A tyrosine sits on a helix of the target, beside a β-strand at the start of the chain, and much of this binding site is arranged around it. The target is an anti-sigma-factor antagonist from Mycolicibacter, and the binder is a nanobody.

Target sequence: MVAADGEIDAANAAPFADYARRCADCCEWLILDLAELAFIGTVGFTALQSVSARCAAAQTRLMVVPSPAVTSVLRICDPQSRLPLVPSLADALADVQKSGRPLRAVT

Starting nanobody: QVQLVESGGGLVQPGGSLRLSCAASGFTFSDYYMNWVRQPPGKGLEWVSDINPDGSSTTYADSVEGRFTIIRDNDKKMVYLQMTSLKTEDTAVYYCARGANFPGLRVIQRNFGYEGQGTQVTVSS

The two are predicted to dock like this:
């Protein structure tokens, strides 16, 4: 799991994407928990696309937990719903458990 | 394999104190920001505090500033959270997590499958 809190803008989008892509390279699953993200913009959407492309190349399954800000941007920027959204971290962890590898529950 | 194992939680009365510990292994501990996060009953994760790689800079959520202190020991690969003046709203499962900070953005990383179960803090009269 990678969680982001604050705002994604032009000053931080590239290093955020670099960080998340490195996490994708070493895992079977990557959960991006953006539930607390206050702003993302189009530059942030481009960063998410870059992470998604790395997950596909690394055969890492991506799940994204959106905030209201993320949902609003994706409604405009991702109308075909290509980014894999899940409603909550709990739902994302449940999906990982269905893949046959037990996780310790968030308690 | 990365592991983060929390301990030191318990039941305490309002106004009480606790010290949480986090033992880290499986990564270059001194390269990362370390964070405390908490999950109150029935709620999502809430960020509490962070400390930069060399321990020279700390930040705190407004709700805990002045009451909590984050400390790290890079030689022992340990993170601590000294909690004082505890309130009932501090009741949660507490987790440590590694991460990075960028301008305007905090990033936290944790593998819940391997990185321990957290430690329960219950503040009740």
């Amino acid at each position: 799991m990678v969680a982001a809190d604050g705002e994604i803008d032009a000053a931080n989008a590239a290093p955020f994407a670099d960080y998340a892509r490195r996490c994708a390279d070493c895992c079977e699953w990557l959960i991006l928990d953006l539930a607390e993200l206050a702003f993302i913009g189009t530059v942030g959407f481009t960063a998410l696309q870059s992470v998604s492309a790395r997950c596909a190349a690394a055969q890492t399954r991506l799940m994204v937990v959106p905030s209201p800000a993320v949902t609003s941007v994706l409604r405009i920027c991702d109308p075909q719903s290509r980014l894999p959204l899940v409603p909550s971290l709990a739902d994302a962890l449940a999906d990982v458990q269905k893949s046959g590898r037990p996780l310790r529950a968030v308690t | 394999q990365v592991q983060l194992v929390e301990s030191g939680g318990g039941l305490v009365q309002p106004g009480g104190s606790l010290r949480l510990s986090c033992a880290a292994s499986g990564f270059t501990f001194s390269d990362y920001y370390m964070n405390w996060v908490r999950q109150p009953p029935g709620k999502g994760l809430e960020w509490v505090s962070d400390i930069n790689p060399d321990g020279s800079s700390t930040t705190y959520a407004d709700s805990v500033e002045g009451r909590f202190t984050i400390i790290r020991d890079n030689d022992k690969k340990m993170v601590y959270l000294q909690m004082t003046s505890l309130k009932t709203e501090d009741t949660a499962v507490y987790y440590c997590a590694r991460g990075a900070n960028f301008p305007g953005l905090r990033v936290i990383q944790r593998n819940f499958g391997y990185e321990g179960q957290g430690t329960q803090v219950t503040v009740s009269s």

Every structure and effect on binding here is computed, not measured. Residues are numbered sequentially along each chain, without an antibody numbering scheme.

At the outset, the binder's long CDR3 loop pairs its backbone with target Met1, Ala3, Asp5 and Glu7, while its side chains rest on the helix bearing Pro15, Phe16 and that tyrosine, Tyr19. Each round makes one replacement in the best binder so far, called the reference.

## Round 1: Position 108

Does tryptophan in place of Ile108 loosen the binder's hold on the target? No, the predicted hold becomes firmer, and this design becomes the reference. Both residues form a backbone hydrogen bond with target Ala3, but tryptophan also lies against Met1 and Ala3, and binder Gln109 now reaches target Val2. The broad indole ring probably covers strand surface that isoleucine leaves bare.

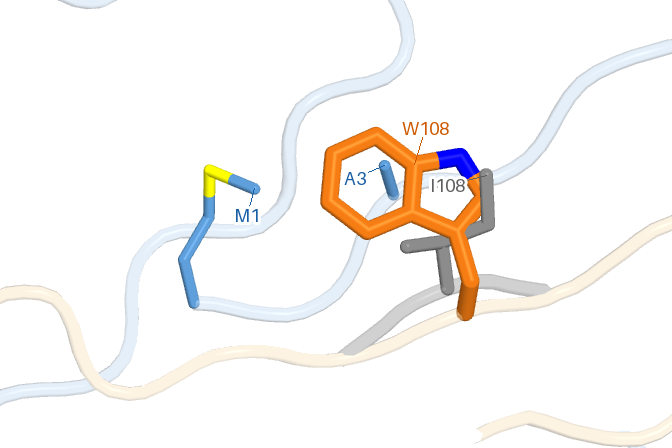
Tryptophan (orange) in place of Ile108 (gray), with target Met1 and Ala3 in blue. Each close-up shows one of several predicted models, with close polar atoms joined by dashes; the text follows the consensus of the predictions, so the two can differ.

## Round 2: Position 105

How does tyrosine in place of Leu105 affect recognition of the target? Predicted recognition suffers badly, so leucine stays. Leucine nestles among target Gly6, Ile8, Asn12 and Phe16, whereas the tyrosine design cannot be placed reliably. The hollow may be too tight for a longer ring with a polar tip.

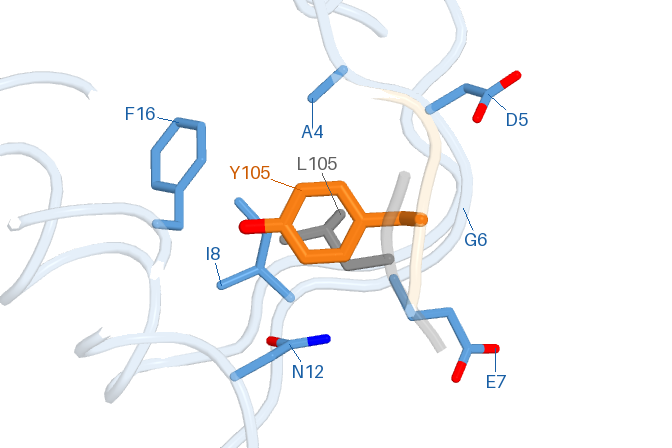
Tyrosine in place of Leu105, with target Gly6, Ile8, Asn12 and Phe16.

## Round 3: Position 102

Can glycine in place of Phe102 be regarded as beneficial for engaging the target? No, it is predicted to be highly detrimental, and is dropped. Phenylalanine leans on target Pro15 and Tyr19, while glycine makes no lasting contact, and binder Gln109 loses target Val2. Removing the ring probably uncovers the helix and slackens the loop.

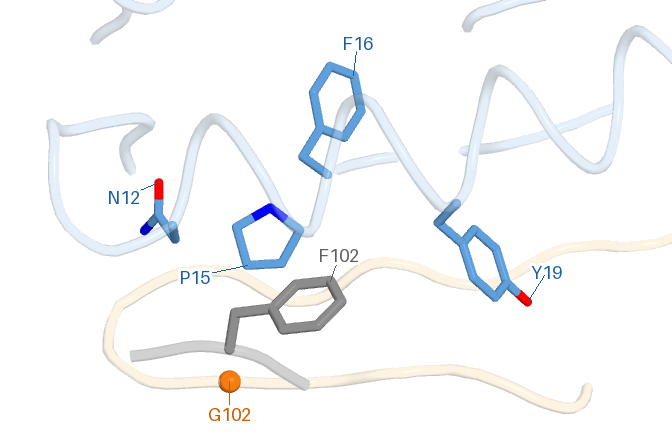
Glycine in place of Phe102, with target Asn12, Pro15, Phe16 and Tyr19.

## Round 4: Position 104

Does isoleucine in place of Gly104 weaken the hold? Yes, the modelled hold is greatly reduced, and the reference stands. Glycine hydrogen-bonds to the backbone of target Glu7; with isoleucine, no trustworthy arrangement emerges. A side chain that branches so near the backbone may resist the shape the loop needs.

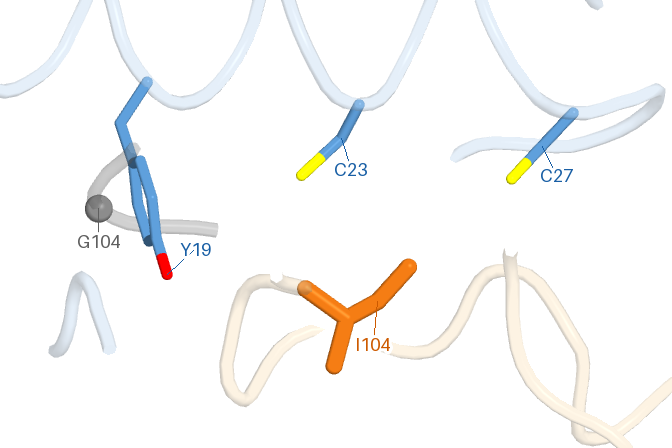
Isoleucine in place of Gly104, with the old binder laid onto the new pose, and target Tyr19, Cys23 and Cys27.

## Round 5: Position 102

What does valine in place of Phe102 do to recognition? Predicted recognition falls sharply, so phenylalanine remains. Valine keeps target Pro15 and adds Asn12 and Phe16, but misses Tyr19. Binder Leu105 gains target Ala4 and Glu7, yet binder Gly104 loses its backbone bond to Glu7. The new contacts apparently cannot make up for the ring's reach and the disturbed pairing.

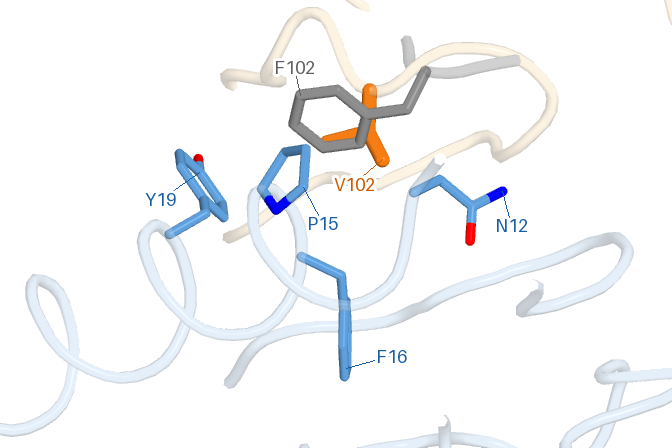
Valine in place of Phe102, with target Asn12, Pro15, Phe16 and Tyr19.

## Round 6: Position 99

Is arginine in place of Gly99 good for engagement? No, the computed effect is severely detrimental, and glycine is kept. Glycine only grazes target Tyr19, and the arginine design has no dependable placement. There may be too little room at the loop's base for a long, charged side chain.

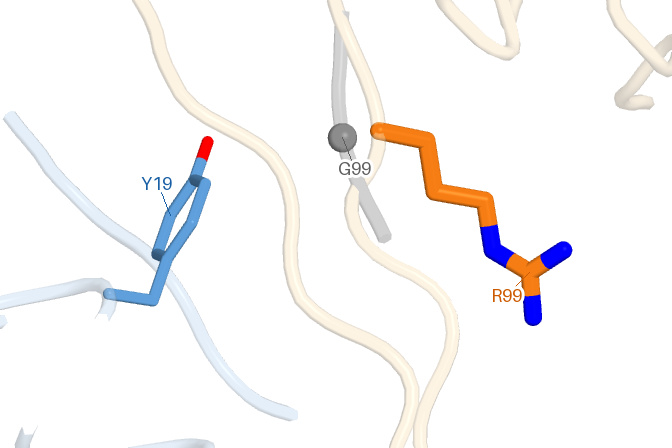
Arginine in place of Gly99, with target Tyr19.

## Round 7: Position 107

Would phenylalanine in place of Val107 reduce the hold? Yes, the expected hold is far weaker, so valine stays. Valine sits against target Phe16 and Tyr19. The variant's position is too uncertain to read, but a larger ring plausibly crowds these aromatic neighbours.

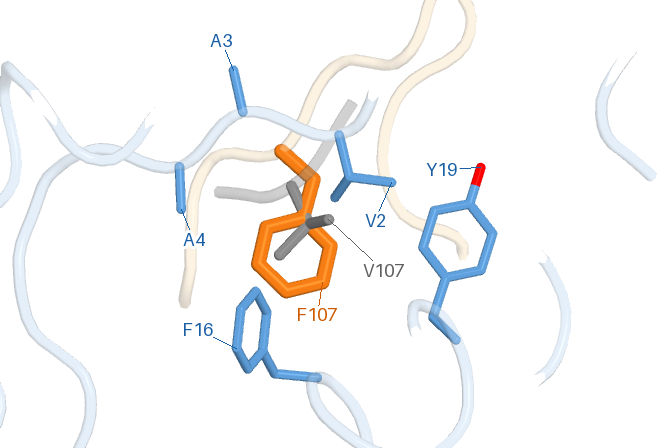
Phenylalanine in place of Val107, with target Val2, Ala4, Phe16 and Tyr19.

## Round 8: Position 109

How does recognition respond to isoleucine in place of Gln109? It suffers greatly in the prediction, and the reference is unchanged. Isoleucine preserves contact with target Val2 and Tyr19 and adds Cys23, but cannot reproduce glutamine's hydrogen bond to Tyr19. That suggests a polar partner for the tyrosine matters more than extra hydrophobic contact.

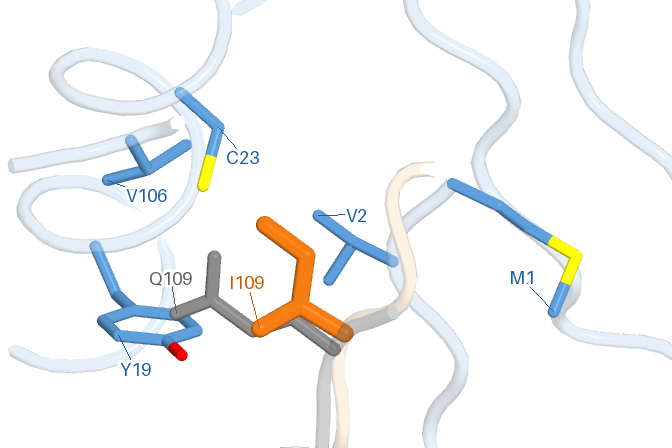
Isoleucine in place of Gln109, with target Val2, Tyr19 and Cys23.

## Round 9: Position 108

Can methionine in place of Trp108 count as beneficial? No, it is predicted to harm engagement greatly, so tryptophan remains. The backbone bond to target Ala3 survives, but the packing against Met1 and Ala3 disappears. Binder Leu45 also loses target Met1, and binder Gln109 loses target Val2. A flexible chain seems a poor substitute for a flat ring.

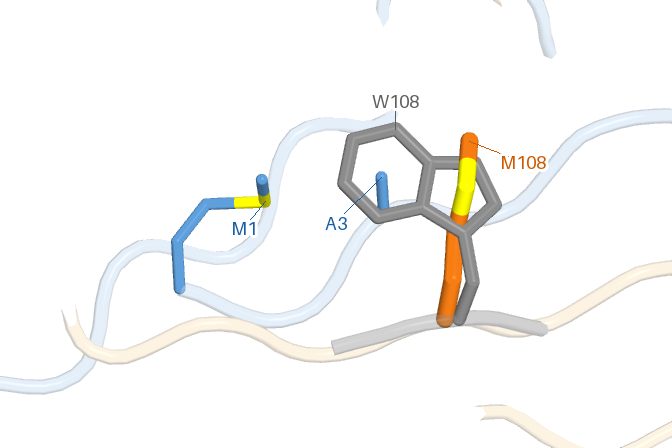
Methionine in place of Trp108, with target Met1 and Ala3.

## Round 10: Position 114

Does phenylalanine in place of Tyr114 loosen the hold? No, the predicted hold is about the same, and the reference keeps tyrosine. Tyrosine brushes target Arg104 and Ala105, while phenylalanine settles against target Pro102, Leu103 and Arg104. Closer contact with this tail of the target appears to be worth little.

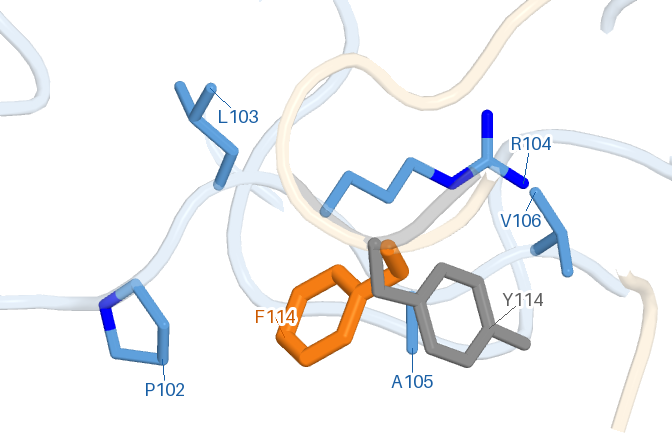
Phenylalanine in place of Tyr114, with target Pro102 through Val106.

## Round 11: Position 109

What effect does aspartate in place of Gln109 have on recognition? Predicted recognition improves, and aspartate joins Trp108 in the reference. It retains contact with target Val2 and Tyr19, including the hydrogen bond to the tyrosine, and adds Cys23. A compact carboxylate may accept that bond more favorably while fitting closer to the helix.

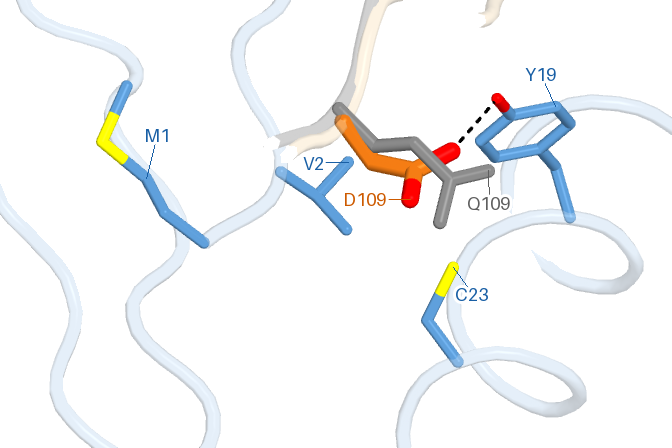
Aspartate in place of Gln109, with target Val2, Tyr19 and Cys23.

## Round 12: Position 112

Does engagement benefit from tryptophan in place of Phe112? No, the modelled effect is inconsequential, so phenylalanine stays. Both rings rest on target Met1, and tryptophan extends to Leu93, but binder Leu45 loses its own contact with Met1. The gain and loss may cancel.

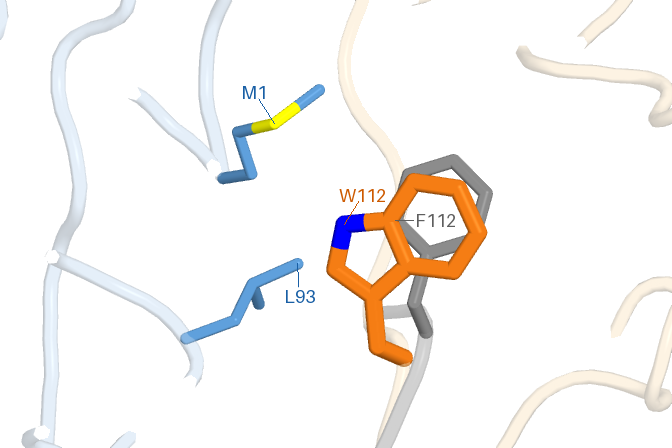
Tryptophan in place of Phe112, with target Met1 and Leu93.

## Round 13: Position 114

Is the hold reduced by asparagine in place of Tyr114? No, the computed hold is essentially unaffected, and the reference stands. Neither the tyrosine in this reference nor the asparagine touches the target consistently, which fits a position peripheral to the interface.

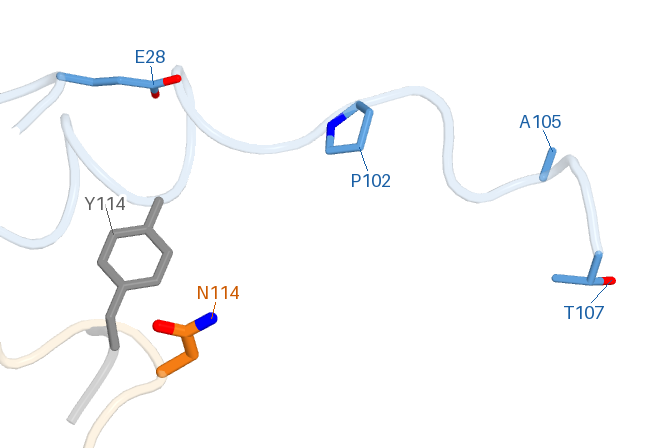
Asparagine in place of Tyr114, with target Glu28, Pro102, Ala105 and Thr107.

## Round 14: Position 108

What happens to recognition with isoleucine in place of Trp108, restoring the starting residue? Predicted recognition suffers, and tryptophan is retained. Isoleucine maintains the backbone bond to target Ala3 but gives up the packing on Met1 and Ala3. The ring appears to matter with Asp109 beside it too.

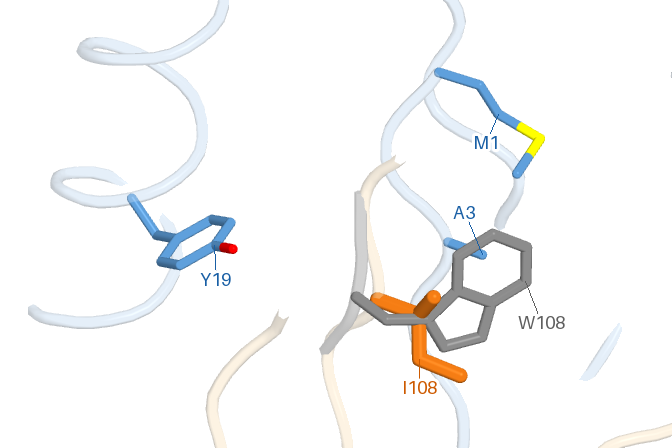
Isoleucine in place of Trp108, with target Met1, Ala3 and Tyr19.

## Round 15: Position 109

Can histidine in place of Asp109 be considered helpful for engagement? No, it is predicted to be detrimental, so aspartate stays. Histidine likewise touches target Val2, Tyr19 and Cys23 and hydrogen-bonds to Tyr19, while binder Asn111 and Tyr114 gain target Ala105 and Arg104, respectively. These contacts do not explain the decline; size or charge might.

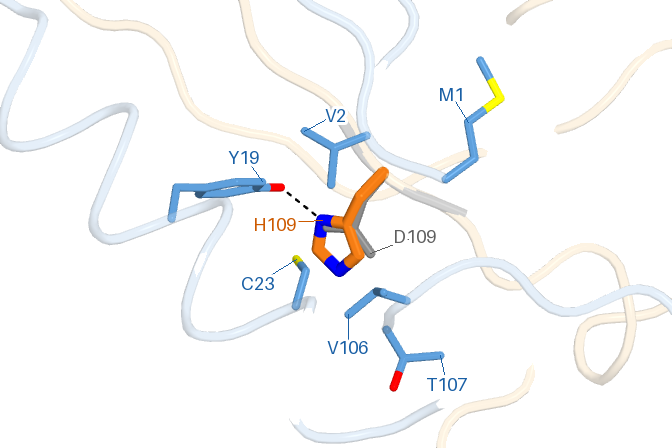
Histidine in place of Asp109, with target Val2, Tyr19 and Cys23.

## Round 16: Position 100

Does valine in place of Ala100 weaken the hold? Yes, the predicted hold is reduced, and alanine is kept. Either residue meets target Tyr19, but with valine, binder Asp109 loses target Cys23. Binder Phe102 gains target Asn12, and binder Asn111 touches target Arg104 and hydrogen-bonds to its backbone. The added bulk may nudge the loop out of its fit around Tyr19.

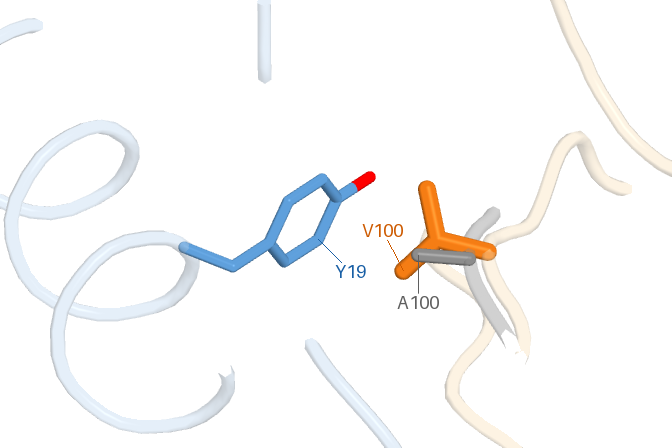
Valine in place of Ala100, with target Tyr19.

## Round 17: Position 99

How does tyrosine in place of Gly99 bear on recognition? Modelled recognition suffers heavily, and the replacement is dropped. Like glycine, tyrosine only skims target Tyr19, while binder Arg106 gains packing against target Asp5. Nothing in these contacts accounts for so large a loss.

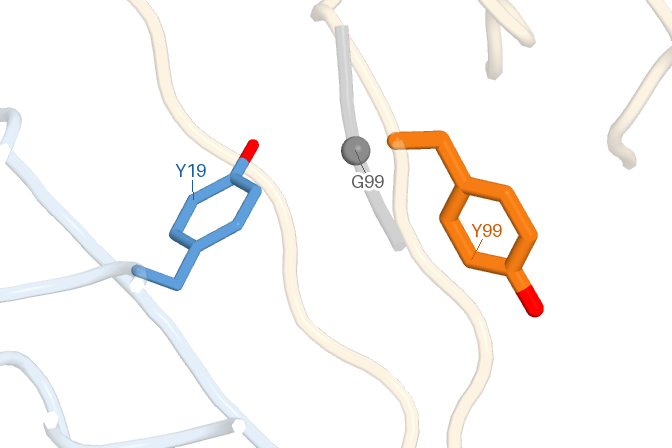
Tyrosine in place of Gly99, with target Tyr19.

## Round 18: Position 99

Is phenylalanine in place of Gly99 beneficial for engagement? No, it is expected to be highly detrimental, and glycine remains. Contact with target Tyr19 stays marginal, and binder Arg106 again settles against target Asp5. Since arginine, tyrosine and phenylalanine all fare badly, bulk or lost backbone freedom is a likelier cause than any particular contact.

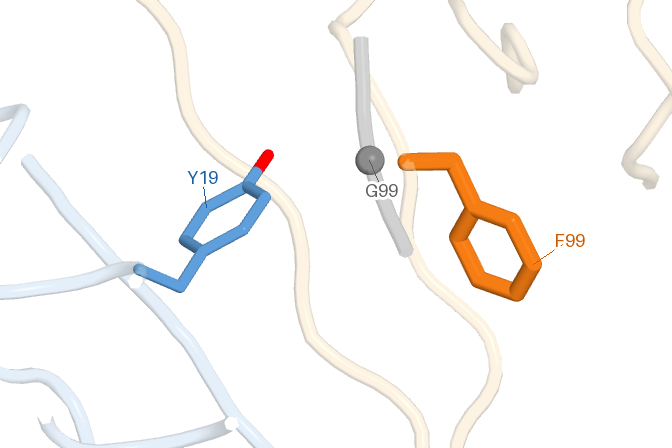
Phenylalanine in place of Gly99, with target Tyr19.

## Round 19: Position 104

What does asparagine in place of Gly104 mean for recognition? Predicted recognition looks essentially the same, so the reference keeps glycine. The backbone bond to target Glu7 persists. Asparagine adopts glycine-like backbone shapes more readily than isoleucine does, which may explain their different outcomes.

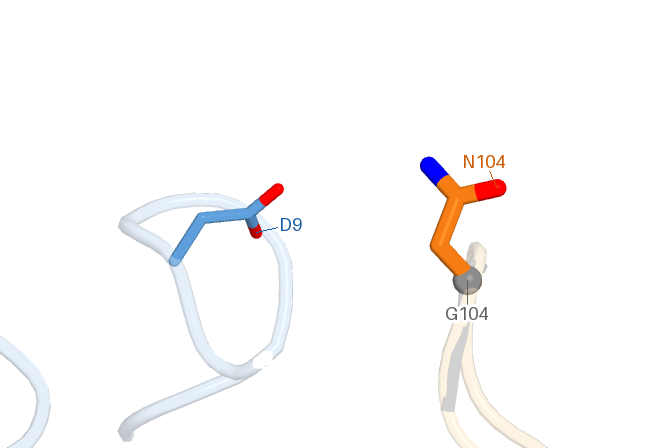
Asparagine in place of Gly104, with target Asp9.

## What does this target want?

The best design is the reference from round 11, with tryptophan in place of Ile108 and aspartate in place of Gln109. Its predicted binding is far better than that of the starting nanobody, and its interface is modelled with confidence.

Final nanobody: QVQLVESGGGLVQPGGSLRLSCAASGFTFSDYYMNWVRQPPGKGLEWVSDINPDGSSTTYADSVEGRFTIIRDNDKKMVYLQMTSLKTEDTAVYYCARGANFPGLRVWDRNFGYEGQGTQVTVSS

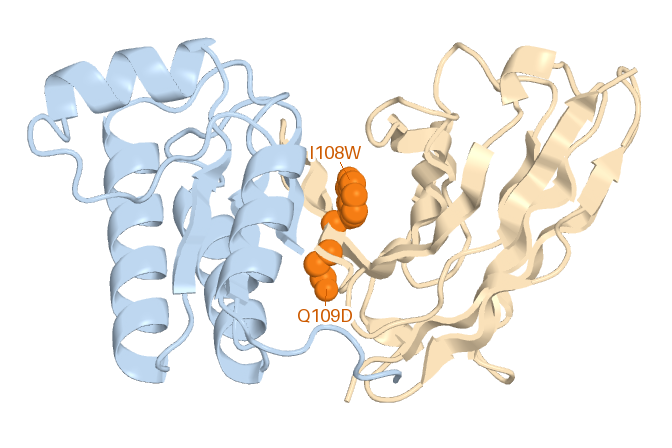
The whole final complex, with the target pale blue, the binder pale orange, and binder Trp108 and Asp109 as orange spheres.

The predictions favor a loop whose backbone, at binder positions 104, 106, 108 and 110, pairs with target Glu7, Asp5, Ala3 and Met1. In the final model, binder Arg106 also forms a salt bridge with target Asp5, though no round tests it.

On that framework, they favor a broad aromatic ring at binder 108 over target Met1 and Ala3, and a compact hydrogen-bond acceptor at binder 109 for target Tyr19, with aspartate the best of those tried. Facing the helix, the binder does best with phenylalanine at 102, leucine at 105, valine at 107 and a small alanine at 100.

They disfavor bulk at binder 99, aromatic rings at 105 and 107, β-branched residues at 100 and 104, a purely hydrophobic side chain at 109, and loss of the ring at 102 or 108. Binder positions 112 and 114 tolerate the replacements tried, but extra contact there brings no predicted gain.